User: What surface does this 86-residue minibinder cover? Its target is a peptidase S24/S26A/S26B/S26C domain-containing protein from Larkinella rosea, possibly just one domain of it.

Target: MDPQENKSPRLSNAILIGQLQPEHIAEIPFVSKEIVPAFIENGFGVIEYSYPYFLGSKNQVKITHKHIVYEAIDDSMKPSIKQGDKILGYFIGKEELESINEGMYILIFNDQLMMRRIRENTLSTNGTRLLYTDNDQLAPKVAFLGDISEVWNAIGSNVSVP

Starting binder: QETVTGDLNIPAKSLNDAVQKAIVIIYDAYKEALKEKADEGDDEELNLWARIYKDADDDGPDEDGYFPLFVEMPRELYRVALLLLQ

The two are predicted to dock like this:
Amino acid sequence: MDPQENKSPRLSNAILIGQLQPEHIAEIPFVSKEIVPAFIENGFGVIEYSYPYFLGSKNQVKITHKHIVYEAIDDSMKPSIKQGDKILGYFIGKEELESINEGMYILIFNDQLMMRRIRENTLSTNGTRLLYTDNDQLAPKVAFLGDISEVWNAIGSNVSVP
Amino acid sequence: QETVTGDLNIPAKSLNDAVQKAIVIIYDAYKEALKEKADEGDDEELNLWARIYKDADDDGPDEDGYFPLFVEMPRELYRVALLLLQ
Repeated sequence: MDPQENKSPRLSNAILIGQLQPEHIAEIPFVSKEIVPAFIENGFGVIEYSYPYFLGSKNQVKITHKHIVYEAIDDSMKPSIKQGDKILGYFIGKEELESINEGMYILIFNDQLMMRRIRENTLSTNGTRLLYTDNDQLAPKVAFLGDISEVWNAIGSNVSVP
Repeated sequence: QETVTGDLNIPAKSLNDAVQKAIVIIYDAYKEALKEKADEGDDEELNLWARIYKDADDDGPDEDGYFPLFVEMPRELYRVALLLLQ
């Protein structure tokens, strides 16, 4: 089979969904599903592999030691995030929960790594934050600050979909 | 470098997953091709780039779990990418 084929009519009905250049890829420590328990217990130092993550041509994110790639393990954040999606995370720490108003976060809650959406700030009212899922109309998890050990800002996917 | 357009069908459950895996495969193909050149003493430059497309009508993986993508990229990278995908 000749792998080289002119797809001119197919390209006319095509959507460009990624454009790879060397400056658009960074090798970022990868928290795969397999290492999650060790990562929760021992932190960043257990990460053995990096993921060549696509940063996108217009986002000039400076990658630092605070960045991880998280692999979504379920559909709790569907339709925003689907199982298997690779999400860029930036460590901000649990102290930032005191001032965060809204956004999507990767966090360790009761020794489980998860993605949740945070909305209103209820700490001053009852000492908790509500951890919403985007999938289903499940009640939010009520999280006392002491039950959260680590927090990353979820910077989202660099895949462009019309 | 000679450019090709070709299919790159990725085992994936979502478009995001498919594109990220495609990028990983292409990047790994680049590293493998550089290793081959070094082993052969070939100092010709190999440029890393690709354009990744989907058909406008494609919304998800097929019945076998593959997301049908197609790419425009250097021939040498495409050759190695297909080998890695096997």

Reply: It covers the target's Ile15 to Leu20 stretch, pairing with it through its second strand. The binder's first helix lies across neighbouring hydrophobic residues, including Ile25, Pro52 and Phe54, while its other strands reach Arg10 and Leu11. All structures and binding effects here are computed, and none has been measured.

User: What happens with binder Val24 to Ile in the first helix, plus Pro68 to Asn in the third strand?

Reply: Predicted affinity rises, and this mutant becomes the parent. The larger Ile24 trades the target's Tyr51 and Pro52 for Val161. Asn68 hydrogen-bonds to target Arg10, where proline made no lasting contact. Binder Asp55 also pairs with Arg10, and binder Asp17 and Gln20 engage target Val159. Neither mutation can be credited alone.

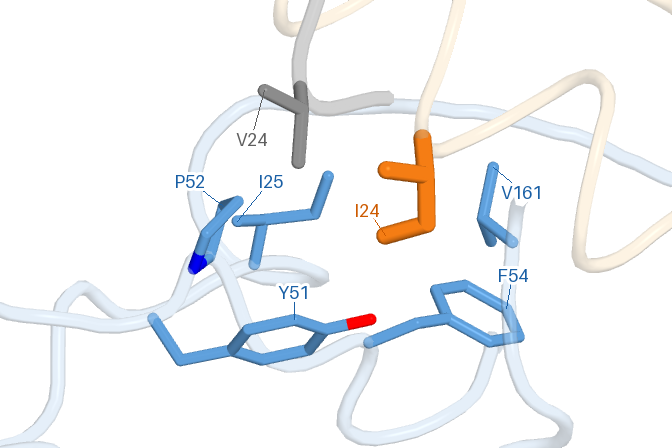
Val24 to Ile near target Tyr51, Pro52 and Val161, with the old side chain gray, the new one orange and target residues blue. Only one of the repeated predictions is pictured each time, with dashes for its possible hydrogen bonds; a bond that most other predictions lack is treated as absent in the text.

User: And binder Asp55 to Glu, in the loop after the second strand?

Reply: The modelled interaction gets weaker. The salt bridge to target Arg10 survives, but binder Ala56 leaves target Asn13, and Asp17 and Gln20 leave target Val159. The longer side chain may keep its partner only by shifting the binder.

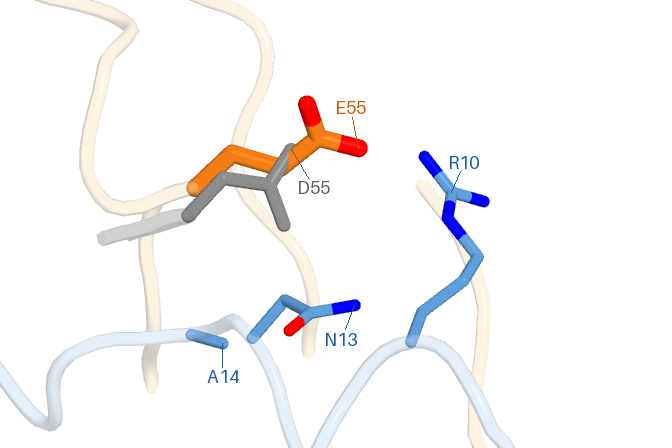
Asp55 to Glu with target Arg10, Asn13 and Ala14.

User: What about Phe70 to Asn in the binder's third strand?

Reply: Predicted affinity falls. The ring rests against target Arg10 and Leu11, whereas the small, polar asparagine meets Pro9 instead. Binder Asp7 also loses its salt bridge to Arg10. The ring probably supplies a nonpolar surface that steadies this corner.

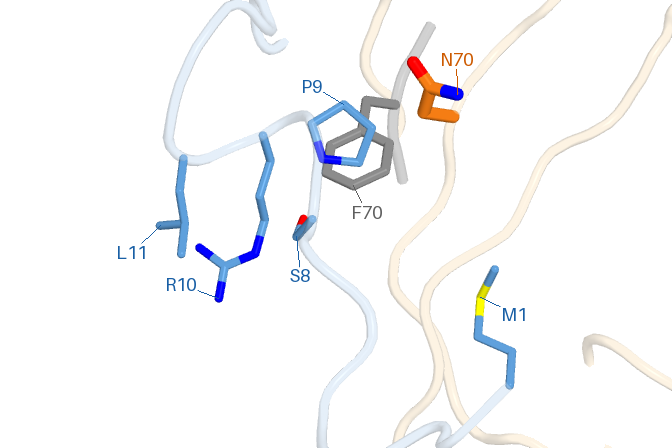
Phe70 to Asn with target Pro9, Arg10 and Leu11.

User: How do binder Tyr27 to Glu in the first helix and Arg75 to Lys in the second fare together?

Reply: Predicted affinity falls sharply, and the binder cannot be placed reliably. In the parent, Tyr27 lies against target Ile25 and Pro52 and hydrogen-bonds to target Glu27, while Arg75 has no consistent partner. Losing the ring and bringing like charges together is a plausible cause, though the mutations are not separated.

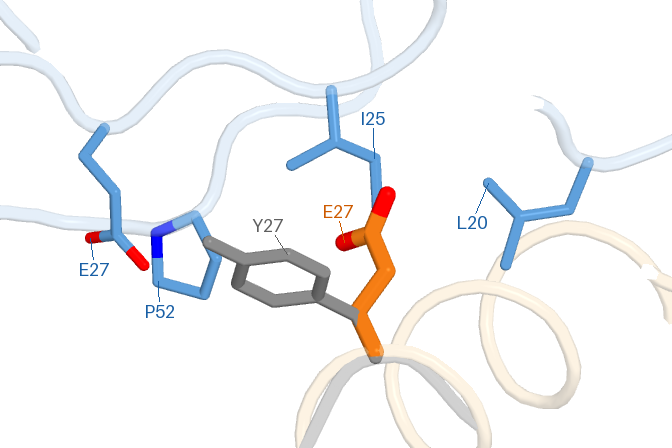
Tyr27 to Glu, overlaid on the parent's pose, with target Ile25, Glu27 and Pro52.

User: What does Ile23 to His do in the binder's first helix?

Reply: It makes the modelled interaction much weaker. Isoleucine fits among target Leu20, Ile25 and Phe54. Histidine adds a hydrogen bond to the backbone of target Gln19 but loses Ile25, and binder Lys31 loses its salt bridge to target Glu27. A polar ring seems ill suited to this greasy patch.

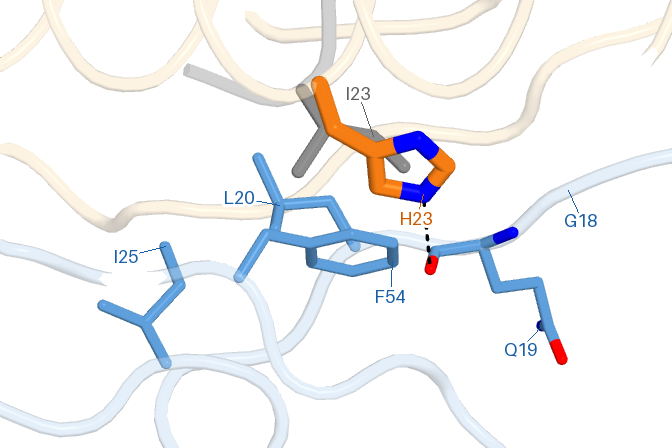
Ile23 to His with target Gln19, Leu20, Ile25 and Phe54.

User: And binder Ile23 to Arg?

Reply: Predicted affinity falls below the parent's. Arginine likewise reaches the backbone of target Gln19 and gives up Ile25, while binder contacts with target Val159 and Val161 drop away. In both mutants, the new hydrogen bond apparently cannot repay the lost hydrophobic fit.

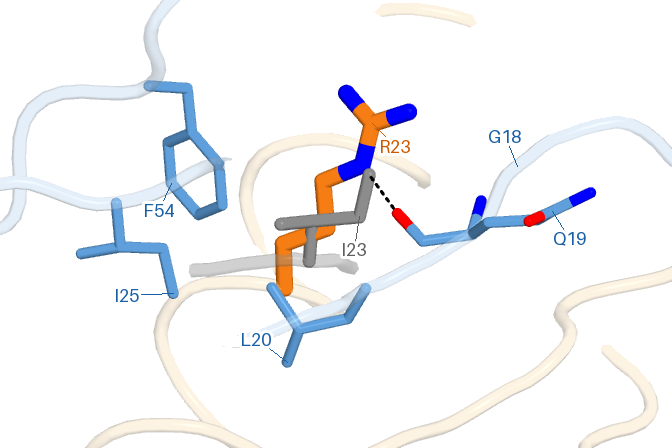
Ile23 to Arg with target Gln19, Leu20, Ile25 and Phe54.

User: What about Arg75 to Tyr in the binder's second helix?

Reply: The modelled interaction weakens. Neither side chain stays in touch with the target, yet binder Asp17, Gln20 and Lys21 all lose target Val159. Local contacts do not explain this.

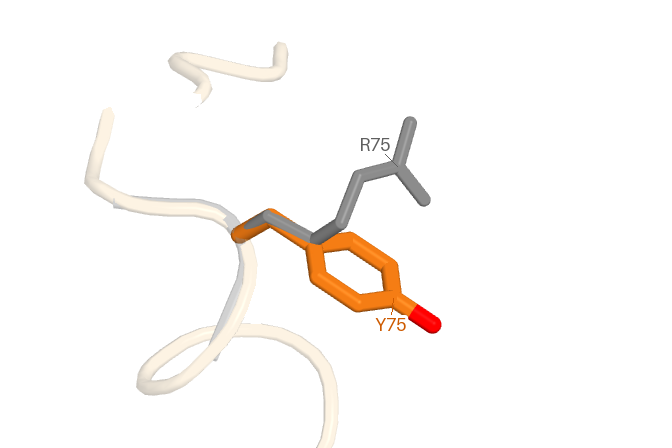
Arg75 to Tyr, with the parent overlaid on the new pose and no target residue near enough to draw.

User: How does binder Tyr27 to Arg turn out?

Reply: It lowers predicted affinity. Arginine still lies against target Ile25 and Pro52, and hydrogen-bonds to Tyr51 and the Pro52 backbone. Despite its positive charge, it does not keep tyrosine's contact with target Glu27. As with glutamate here, losing a rigid ring with a well-placed hydroxyl may be the cost.

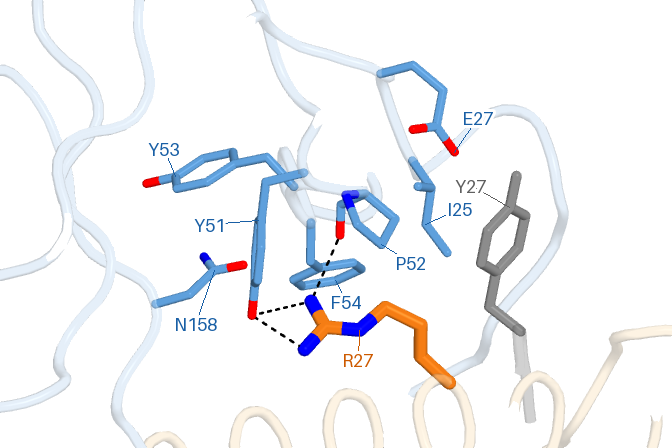
Tyr27 to Arg with target Ile25, Glu27, Tyr51 and Pro52.

User: What follows from binder Lys21 to Asn in the first helix, with Asp55 to Tyr in the loop?

Reply: The modelled interaction is weaker. Lysine lies along target Val159 and Val161, which the shorter asparagine only grazes. Tyr55 leans on target Arg10 and hydrogen-bonds to it, but cannot form aspartate's salt bridge. Either loss could be responsible.

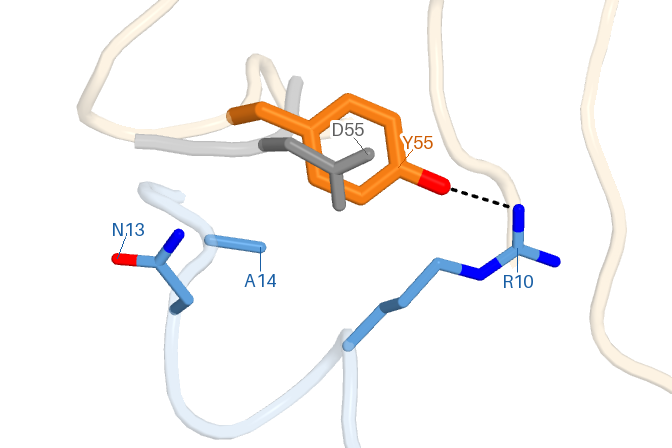
Asp55 to Tyr with target Arg10, Asn13 and Ala14.

User: And binder Ala50 to Leu in the second strand, with Asn68 to Glu in the third?

Reply: Predicted affinity drops steeply, with no dependable binding pose. In the parent, Ala50 pairs backbones with target Leu20, and Asn68 hydrogen-bonds to target Arg10. Leucine might crowd the strand pairing, or glutamate might disturb the already acidic surroundings of Arg10, but this mutant cannot say which.

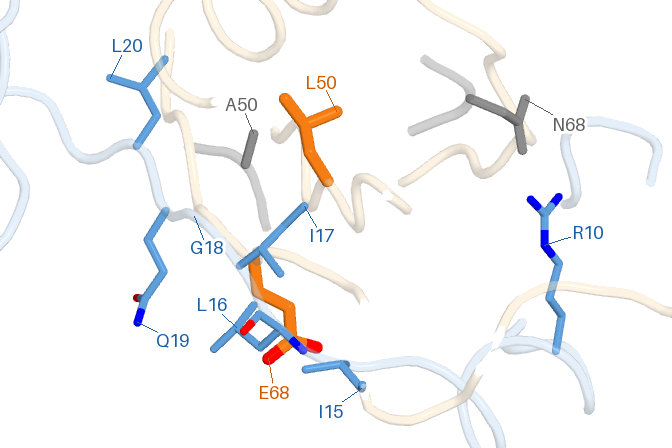
Ala50 to Leu and Asn68 to Glu, overlaid on the parent's pose, with target Arg10 and Ile15 to Leu20.

User: What about binder Asp17 to Gln in the first helix, with Leu48 to Gln just before the second strand?

Reply: The modelled interaction gets far weaker, and the binder shifts position. Gln17 leaves target Val159 for Gly84 and the backbone of Gln83. Leu48 covers target Leu20 and Pro22, whereas glutamine merely brushes Gln21. Losing that hydrophobic anchor may contribute, though both changes could matter.

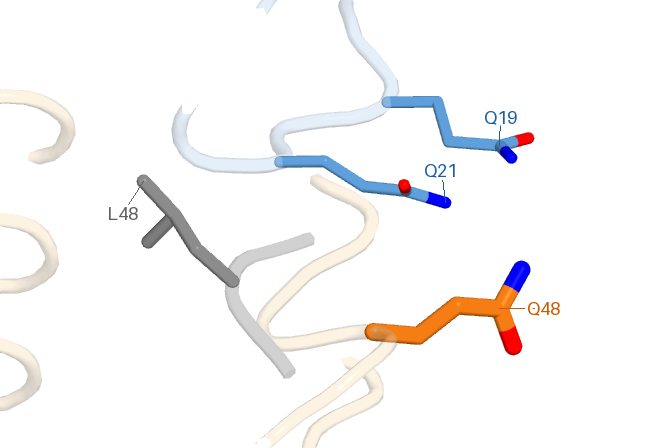
Leu48 to Gln, with the parent overlaid on the new pose, near target Gln19 and Gln21.

User: What does Asp28 to Leu do in the binder's first helix?

Reply: Predicted affinity rises, making this the new parent. Both residues only skim target Pro52, so contacts offer no explanation. Leucine favors helices more than aspartate does and removes a charge near target Glu27, either of which might help.

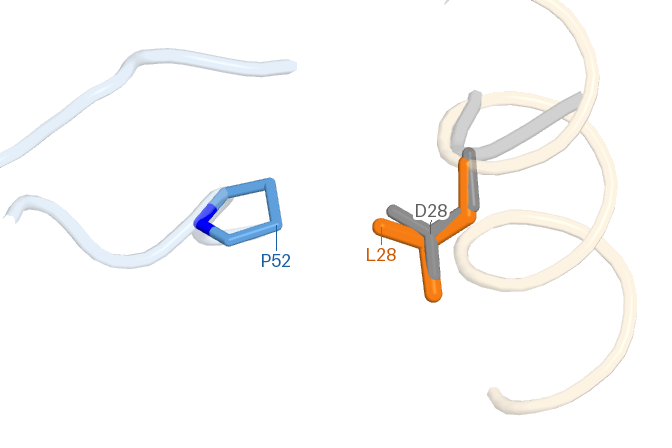
Asp28 to Leu beside target Pro52.

User: And binder Trp49 to Glu just before the second strand, with Lys54 to Tyr within it?

Reply: Together they greatly weaken the modelled interaction. Position 49 hardly meets target Leu20 and Gln21 either way, and Tyr54 keeps lysine's backbone bond to target Ile15 and its contact with Ile17. Binder Asn68 loses its bond to target Arg10, but the contacts otherwise leave so large a drop unexplained.

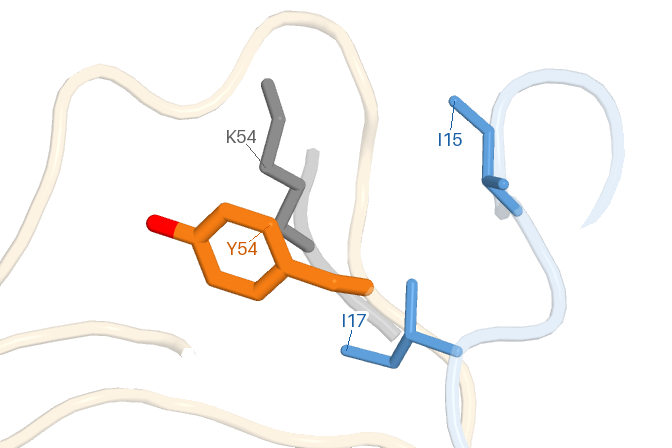
Lys54 to Tyr with target Ile15 and Ile17.

User: What about Arg51 to Gln in the binder's second strand?

Reply: Predicted affinity falls a long way. Both side chains rest on target Leu16. Farther off, binder Asp55 swaps its salt bridge with target Arg10 for a hydrogen bond to Asn13, and Gln20 stops resting on target Val159. The cost may therefore be indirect.

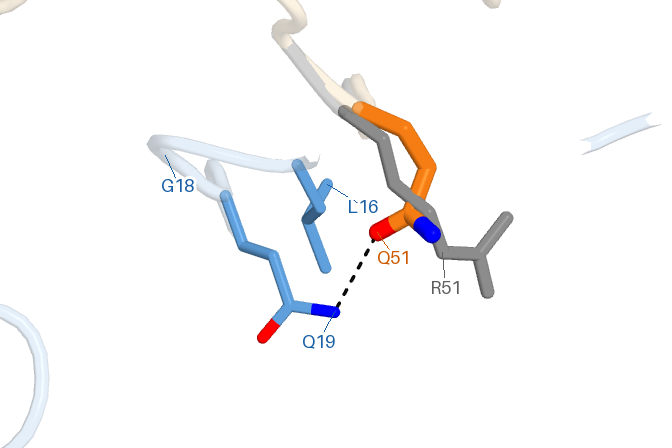
Arg51 to Gln with target Leu16, Gly18 and Gln19.

User: And binder Arg51 to Gln together with Ala56 to Pro, in the following loop?

Reply: The modelled interaction gets stronger than the parent's, and both mutations are carried forward. Gln51 still meets target Leu16. Pro56 stays against target Asn13, though it gives up alanine's backbone bond there and its contact with Ile15. The Asp55 salt bridge survives this time, perhaps because proline stiffens the loop. Proline makes the difference alongside Gln51, but its effect alone is unknown.

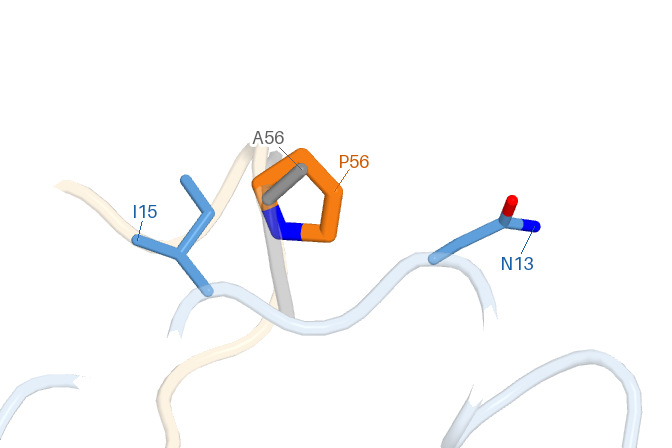
Ala56 to Pro with target Asn13 and Ile15.

User: What happens with Lys21 to Ile in the binder's first helix?

Reply: Predicted affinity rises, and the mutation stays. Lysine touches target Val159 and Val161, while isoleucine touches Val159 and Pro162. Binder Gln20 loses contact with target Asn158. This nonpolar tail of the target plausibly prefers a hydrophobic partner, consistent with the decline in the mutant carrying Asn21.

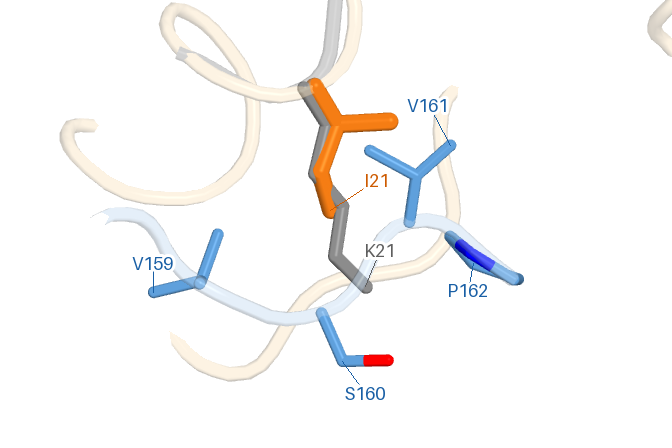
Lys21 to Ile with target Val159, Val161 and Pro162.

User: Which design comes out best overall?

Reply: This last mutant, with predicted affinity far above the start and a confidently modelled interface. It carries Lys21 to Ile, Val24 to Ile, Asp28 to Leu, Arg51 to Gln, Ala56 to Pro and Pro68 to Asn.

Final binder: QETVTGDLNIPAKSLNDAVQIAIIIIYLAYKEALKEKADEGDDEELNLWAQIYKDPDDDGPDEDGYFNLFVEMPRELYRVALLLLQ

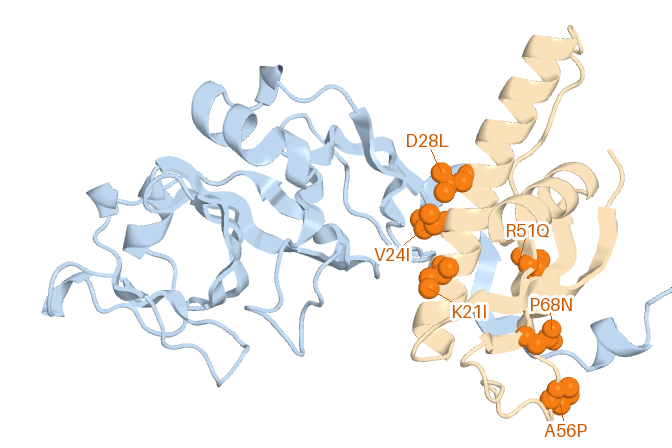
The final complex, with the target pale blue, the binder pale orange and side chains that differ from the start as orange spheres.

User: So what does this target want from a binder?

Reply: The predictions favor backbone pairing of binder Ala50, Ile52 and Lys54 along target Ile15 to Leu20, flanked by hydrophobic side chains. Binder Ile23 and Leu48 cover target Leu20, and Ile21 and Ile24 cover the tail from Val159 to Pro162. Binder Tyr27 offers a ring to target Pro52 and a hydroxyl to Glu27. Target Arg10 is best met by short acids at binder positions 7 and 55, with Phe70 alongside. Leucine is preferred to aspartate at binder position 28.

The predictions disfavor polar or charged replacements at binder positions 23, 27 and 70, even when new hydrogen bonds form, as well as a longer acid at 55 and Gln51 without Pro56. Bulk at 50 and polarity at 48 are suspect, but only on the evidence of double mutants.